A nanobody against a gammaproteobacterial cytochrome c

An aspartate in a loop just past one of the target's helices lay cradled by the starting nanobody's CDR2. Nearby, CDR3 reached into a hydrophobic pocket bordered by charged residues. The target was a cytochrome c from Gammaproteobacteria. All structures and outcomes here are model predictions, and experiments might show something different.

Target sequence: MLPIKKSLVVSSLILLAALSTQLYANQLQENKGFNEKSQAQEGTLKGVMQGLLKNTQGLTAALLTEDFANLEKFAKKIADHPKVGMATRMKLMQAMGTEMAKFKANDDVVHNAAVNMIKNAQQKDIKALGENFQVMIGGCIACHGEFKAKVSAILK

Starting nanobody: QVQLQESGGGSVQAGGSLKLSCAASGRNLYGKARGWFRQAPGQDREFVATIGPFGTAYYADSVKGRFTISRDNAKNTGYLQMNSLKPEDTAVYYCAAGNPGWDWDESDYDYWGQGTQVTVSS

Predicted structure:
Amino acid sequence: MLPIKKSLVVSSLILLAALSTQLYANQLQENKGFNEKSQAQEGTLKGVMQGLLKNTQGLTAALLTEDFANLEKFAKKIADHPKVGMATRMKLMQAMGTEMAKFKANDDVVHNAAVNMIKNAQQKDIKALGENFQVMIGGCIACHGEFKAKVSAILK
Amino acid sequence: QVQLQESGGGSVQAGGSLKLSCAASGRNLYGKARGWFRQAPGQDREFVATIGPFGTAYYADSVKGRFTISRDNAKNTGYLQMNSLKPEDTAVYYCAAGNPGWDWDESDYDYWGQGTQVTVSS
Repeated sequence: MLPIKKSLVVSSLILLAALSTQLYANQLQENKGFNEKSQAQEGTLKGVMQGLLKNTQGLTAALLTEDFANLEKFAKKIADHPKVGMATRMKLMQAMGTEMAKFKANDDVVHNAAVNMIKNAQQKDIKALGENFQVMIGGCIACHGEFKAKVSAILK
Repeated sequence: QVQLQESGGGSVQAGGSLKLSCAASGRNLYGKARGWFRQAPGQDREFVATIGPFGTAYYADSVKGRFTISRDNAKNTGYLQMNSLKPEDTAVYYCAAGNPGWDWDESDYDYWGQGTQVTVSS
């Protein structure tokens, strides 16, 4: 009992020092984290698509379990996915030519559905979540049906 | 119809700081990307920074570490904090908004402001 009390006092002083350094580190990390979150790194097209798949898998699991917090989280990751950069954009434009507008239109369908799902999750509106999930998946399938072969050639 | 208005431009000496604002009206830009572009006299407009709908940001190499893009969705406003300004940063700065694309190309932005002058004297 007495060794536990002395240990608690030492632990409390260590915790206070750690909390002070952690609060200062959190303040610096909050400012640095803002800059780091504001300075995202370009991804590969394959990496972006693999990330979208992973986030869609998480979104599906969250939808089927009515996990509104994770629904919002994964829908945000889909809506704000990493970018591939100008060099990859130029390759896509060369491969698609005049069809870049259709490529963007399909991407907009997916994006807008993901943004709507964020709002639906905040409102806990499971019916609207289901409807927007169908729209989003439809956009993924339509884009892949039209452009996957061309895009896969660019990936090689 | 969405309208964008830049503010906060002006003149500053090299090494100084400015903060640009981009207020949107007509419709809230929740879910849209917001970007900043600039155009110096006699040059093509160039990308400066973009921020995704939920905070993912990208910067031109020439401004990395000096400029910080941010947004306040509740105020329907975007910001560009410009520190350690150089004479080479002298330009008209345009804000823009649209659905995020796969990069920061101008064609991804549907709405554009009229521009605000930033002048950095040596």

Residues are numbered sequentially along each chain, with no antibody numbering scheme, and the aspartate is target D80. Every change was made in the binder, on the baseline, meaning the best design up to that point.

The first variant was T56→H in CDR2, where the threonine hydrogen-bonded to target D80 through both backbone and side chain. The predicted binding outlook was strongly negative, and the starting design remained the baseline. The model could not place the variant reliably, so its contacts offered no explanation. A rigid ring may have fitted poorly so close to D80.

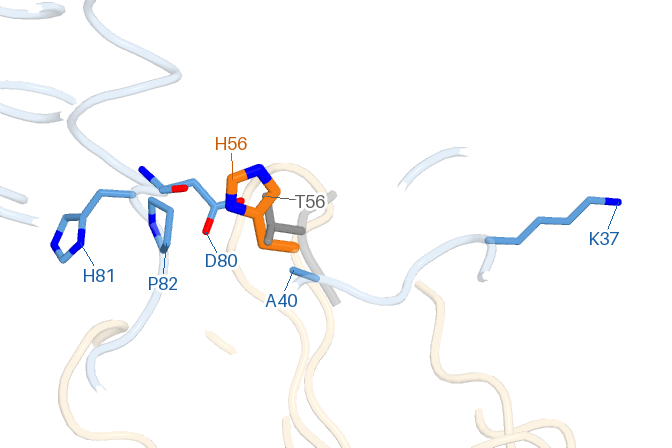
T56→H beside target D80, H81 and P82, with the old side chain in gray, the new one in orange and target residues in blue. Throughout, dashed lines are the polar contacts of just the one model drawn; some don't hold up in repeat predictions, and the text doesn't count them.

Next came G31→L + T50→I + D105→Y + S107→G. The backbone of G31 bonded to target H111, T50 grazed target K83, and D105 and S107 met target R89 with a salt bridge and a hydrogen bond, respectively. Were this set adopted, the target was predicted to be held far more weakly, so it was dropped. No trustworthy complex emerged. Stripping polar partners from R89 could have contributed, but no single change could be blamed.

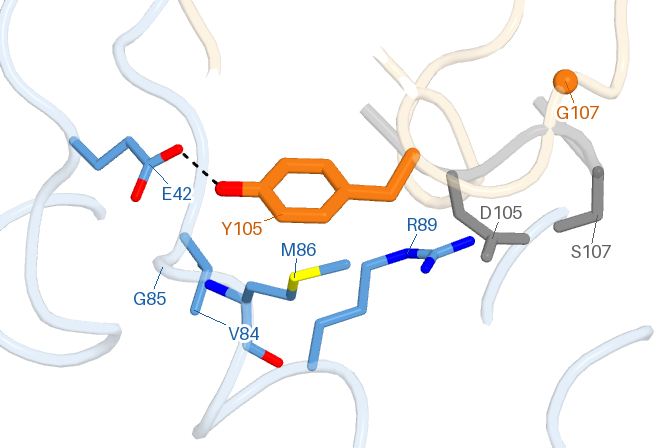
D105→Y + S107→G near target G85, M86 and R89.

D103→L altered a CDR3 aspartate that lay against target G85, formed a salt bridge with target R89 and bonded to target K83 through its backbone. With this change, predicted binding improved, and it entered the baseline. The leucine kept the backbone bond and packed against target R89 and M100, although binder D105 also lost its salt bridge to R89. Covering the methionine and the arginine's nonpolar stem was apparently worth more than pairing charges.

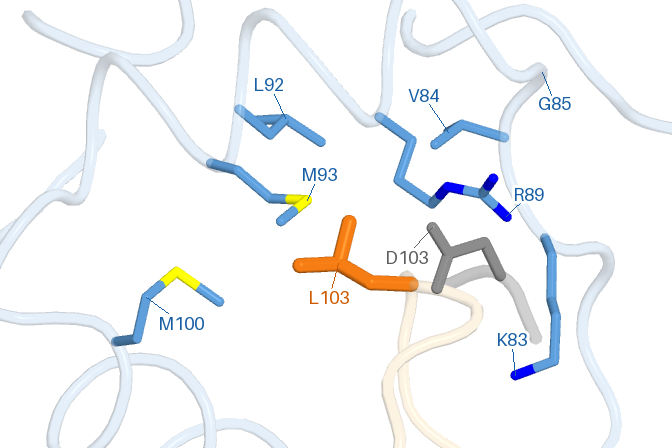
D103→L among target K83, R89, L92 and M100.

T56→R replaced the threonine that hydrogen-bonded to target D80 and by now also touched target A40. The model flagged an affinity gain, and the arginine was carried forward. It kept bonds to D80 involving the backbone, while packing against target A40, D80 and P82. Binder Y59 and R71 also gained hydrogen bonds to the backbone of the target's strand at E36 and F34. No salt bridge to D80 appeared, so the benefit more likely came from length and packing than from charge.

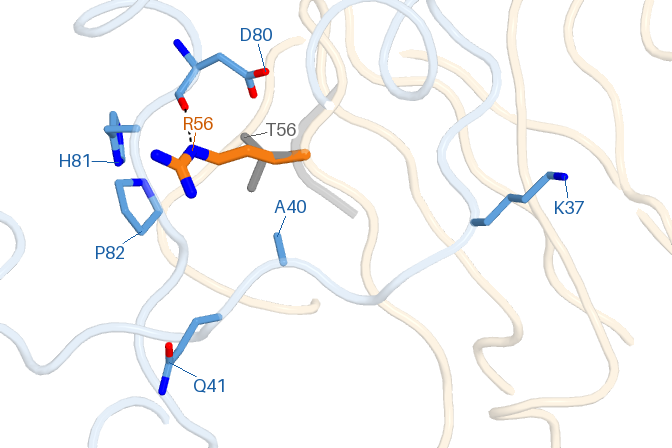
T56→R alongside target A40, D80 and P82.

G55→L added a side chain to the neighboring CDR2 glycine, whose backbone bonded to target D80. Relative to the baseline, it was predicted to be detrimental to binding, and the glycine stayed. The leucine merely brushed target G33, F34 and D80. The backbone bond disappeared, as did several binder contacts with the strand from F34 to E36. This turn probably needed glycine's small size or conformational freedom.

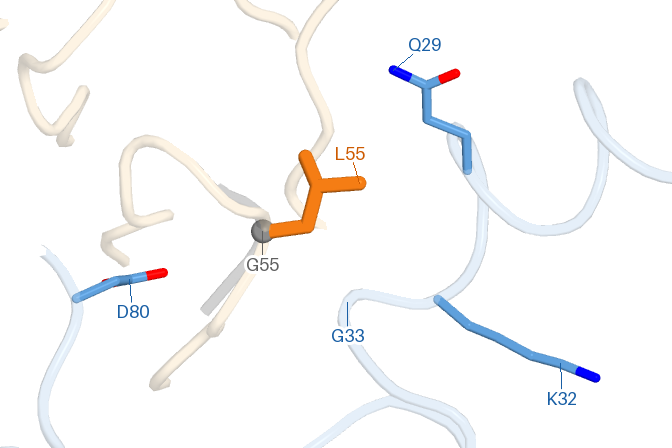
G55→L near target K32, G33 and D80.

Y59→G removed a CDR2 ring that rested on target Q39 and hydrogen-bonded to the backbone of target E36. The model suggested that affinity stayed about where it was, and the baseline kept its tyrosine. The glycine backbone bonded to Q39, and binder K64 packed there too, while some framework contacts along the strand were lost. Gains and losses may have cancelled, leaving the ring dispensable.

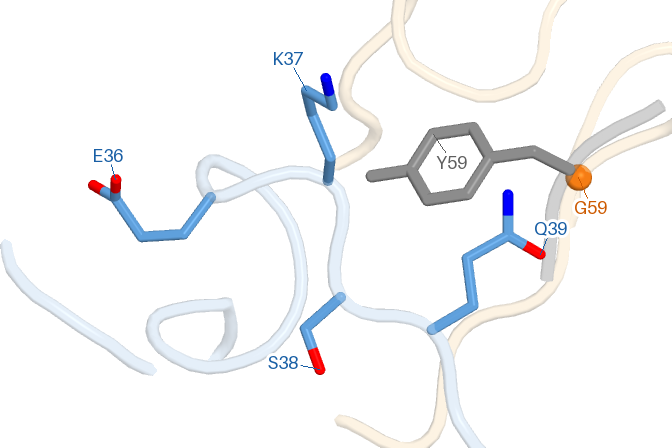
Y59→G beside target E36, K37, S38 and Q39.

N99→D placed a charge on a CDR3 asparagine that hydrogen-bonded to target D108 and N112 and lay against target H111. The computed outlook for binding was sharply negative, and the change was discarded. The aspartate made a backbone bond to target K104 but lost the old contacts and sat close to the like charge of target D108. Asparagine's amide can donate hydrogen bonds and a carboxylate cannot, so lost bonding and repulsion plausibly acted together.

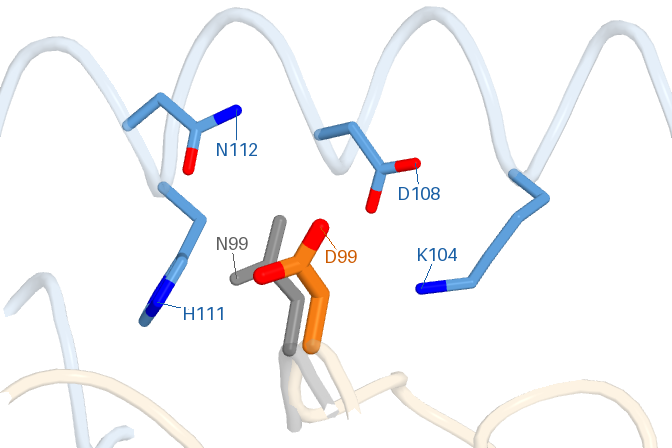
N99→D facing target K104, D108, H111 and N112.

R56→Q shortened and neutralized the side chain that spanned target A40, D80 and P82. With glutamine adopted, the target was expected to be held more weakly, so arginine remained. The glutamine preserved the hydrogen bonds to D80 but no longer packed on P82, and several strand contacts slipped away. Binder Y58 picked up P82 instead, seemingly without making up the difference. Hydrogen bonding alone did not appear to account for the arginine's advantage.

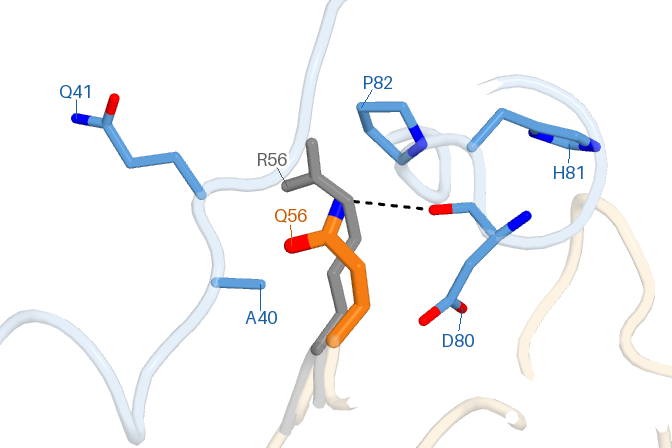
R56→Q next to target A40, D80 and P82.

I51→M + G52→A + P53→D + N99→Y involved both CDR2 and CDR3. I51 leaned on target F34, G52 skimmed target D80, P53 packed against D80, and N99 bonded to target D108 and N112. With these changes, predicted binding weakened greatly, and none was kept. The model found no dependable arrangement for the pair. An acid beside D80 and the loss of the asparagine were both reasonable suspects, but their effects could not be separated.

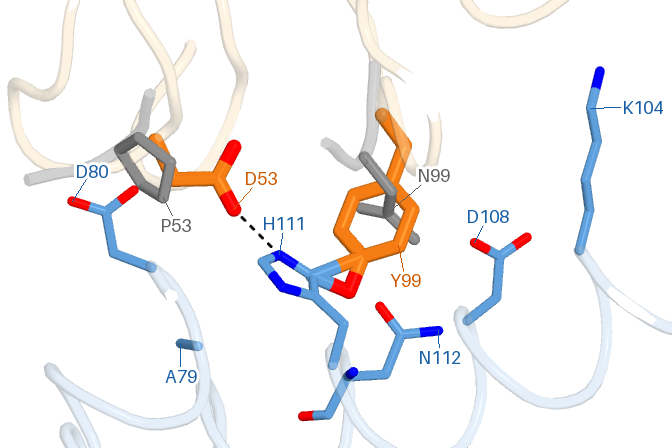
P53→D + N99→Y with target D80, D108, H111 and N112.

The next variant was G55→I + Y58→F + G101→S + D105→G. The backbones of G55 and G101 bonded to target D80 and K83, respectively. Y58 lay across target Q39, A40, E42 and K83 and bonded to the K83 backbone, while D105 was again paired with target R89. The prediction flagged a large affinity loss, and the baseline stood. The binder shifted on the target. I55 still bonded to D80, but F58, lacking a hydroxyl, lost its bond and packed on target F34 and K83. S101 turned to target D107, and G105 made no lasting contact. Losing several anchors at once probably unseated the binder.

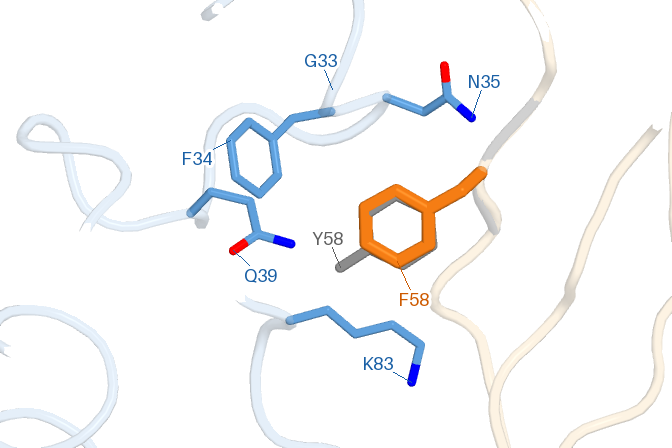
Y58→F near target F34, Q39 and K83, with the old binder laid onto the new pose.

Y59→F + W102→Y + L103→F + W104→Y put new aromatic rings in CDR2 and CDR3. Y59 contacted target E36 and Q39. W102 filled the pocket lined by target L45, V48, M49, L52, H81, V84 and F103, and bonded to target D107. L103 touched target R89 and M100, and W104 touched target E42, V84 and R89. The set was predicted to benefit binding and became the baseline.

F59 lay along target K37, S38 and Q39. Y102 kept the pocket packing and a backbone bond to V84, but not the bond to D107. Binder F103 added target V84 and L92 to the leucine's contacts, while Y104 hydrogen-bonded to E42 and packed on target K83 and M86. Broader packing was a likely reason, though this variant alone could not divide the credit.

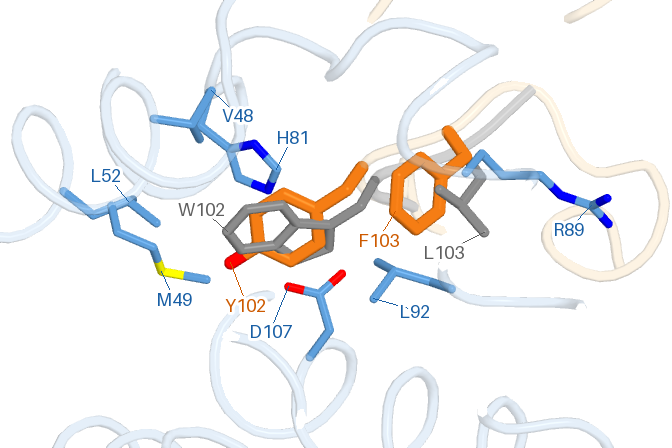
W102→Y + L103→F among target V48, M49, L52, H81, R89 and L92.

F103→L reversed one of those changes, removing the binder ring that covered target V84, R89, L92 and M100. The model suggested that this left affinity lower than before, so phenylalanine was retained. The leucine packed only on target R89 and M93. Binder Y102 also lost touch with target L45, and D105 lost its salt bridge. This comparison isolated a contribution from the ring, which probably filled the nonpolar patch better than leucine, just as leucine had seemed to suit it better than aspartate.

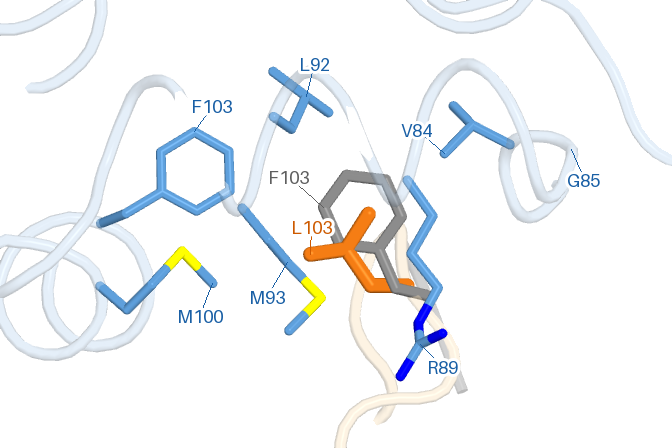
F103→L against target V84, R89, L92, M93 and M100.

F54→L + R56→G + P100→L + D105→Y came next. F54 packed on target K76, D80 and I118, R56 spanned target A40, D80 and P82, P100 rested on target H111, and D105 paired with target R89. The modelled binding outlook was very unfavorable, and the set was rejected. No credible complex was available to inspect. Trimming side chains around D80 while disturbing CDR3 may have removed too much support, but the individual costs remained unknown.

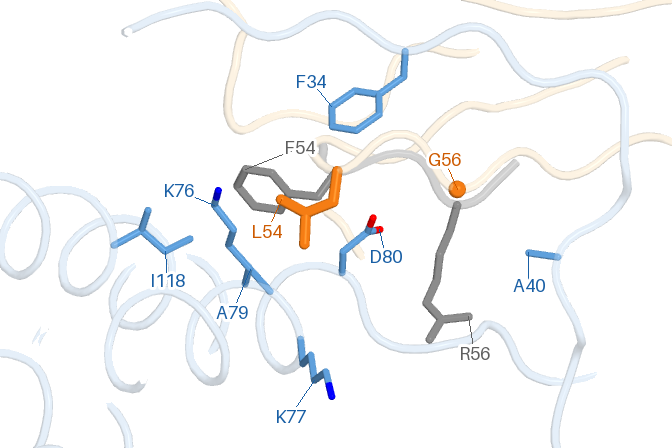
F54→L + R56→G near target A40, K76, D80 and I118, with the variant laid onto the earlier design's pose.

R56→L put a purely nonpolar side chain where arginine packed on target A40, D80 and P82 and bonded to the D80 backbone. Were it adopted, the target was predicted to be held about equally tightly, and arginine stayed in the baseline. The leucine lost that bond but kept the one from its own backbone, retained the packing and added target H81. Charge thus seemed unnecessary. Arginine and leucine both reached P82, whereas threonine and glutamine had not, and histidine's result warned that bulk alone was not enough.

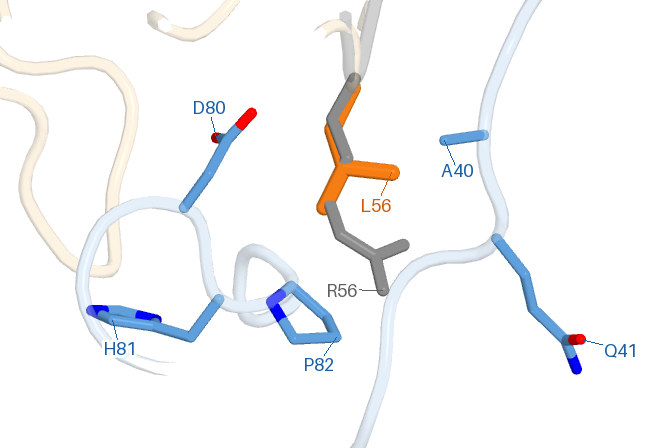
R56→L beside target A40, D80, H81 and P82.

N99→R offered a positive charge in place of the asparagine, which then bonded to target K104, D108 and N112 and touched target H111. With this change, computed binding weakened severely, and it was not kept. The arginine did form a salt bridge with target D108, but gave up K104, H111 and N112. Since both charges had fared badly in the predictions, the position probably required a compact, neutral amide able to meet several partners.

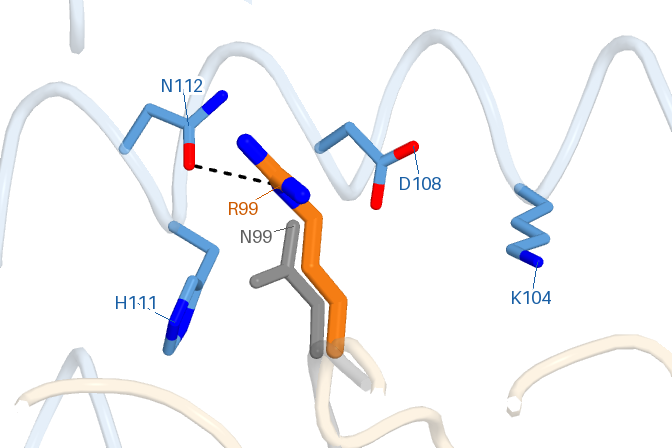
N99→R facing target K104, D108, H111 and N112.

Y102→L shrank the CDR3 residue that filled the pocket around target V48, M49 and L52 and bonded to target V84 backbone to backbone. The model flagged little or no effect on affinity, and tyrosine remained. The leucine kept the backbone bond and packing on target H81, V84 and F103, but lost L45, V48, M49, L52 and D107. The contacts did not explain why so much loss mattered so little, though the surviving ones may have been the essential part.

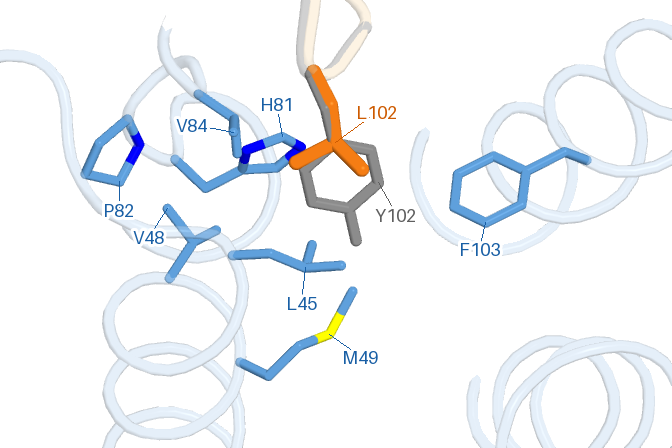
Y102→L in the pocket formed by target V48, M49, H81, V84 and F103.

The best design overall carried T56→R + Y59→F + W102→Y + D103→F + W104→Y. It had a confidently modelled interface and was predicted to bind far better than the starting nanobody.

Final nanobody: QVQLQESGGGSVQAGGSLKLSCAASGRNLYGKARGWFRQAPGQDREFVATIGPFGRAYFADSVKGRFTISRDNAKNTGYLQMNSLKPEDTAVYYCAAGNPGYFYDESDYDYWGQGTQVTVSS

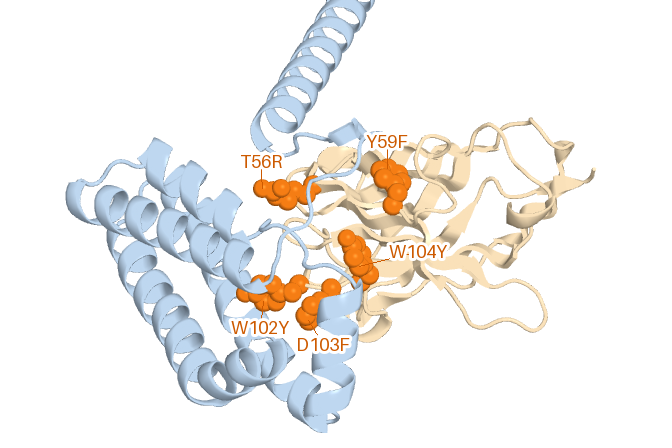
The whole final complex, with the target in pale blue, the binder in pale orange and side chains that differ from the start as orange spheres.

Taken together, the predictions favored a binder that wrapped CDR2 closely around target D80 and ran CDR3 along the target backbone at K83 and V84. In CDR2, they favored glycine at 55 and, at 56, a side chain such as arginine or leucine that packed out to target P82. In CDR3, they favored asparagine at 99 for target D108 and N112, and a large hydrophobic residue at 103, with phenylalanine the best of those tried against target V84, R89, L92 and M100. Binder position 102 accepted either a ring or leucine in the pocket, and 59 was forgiving. Binder F54, Y58 and D105 were changed only in groups that fared badly, so keeping them was prudent, though their individual worth was unproven.

The predictions argued against a bulky side chain at binder position 55, histidine or glutamine at 56, either charge at 99, and replacing several anchoring residues at once. Around this site's charged residues, a close fit generally appeared to count for more than an extra salt bridge.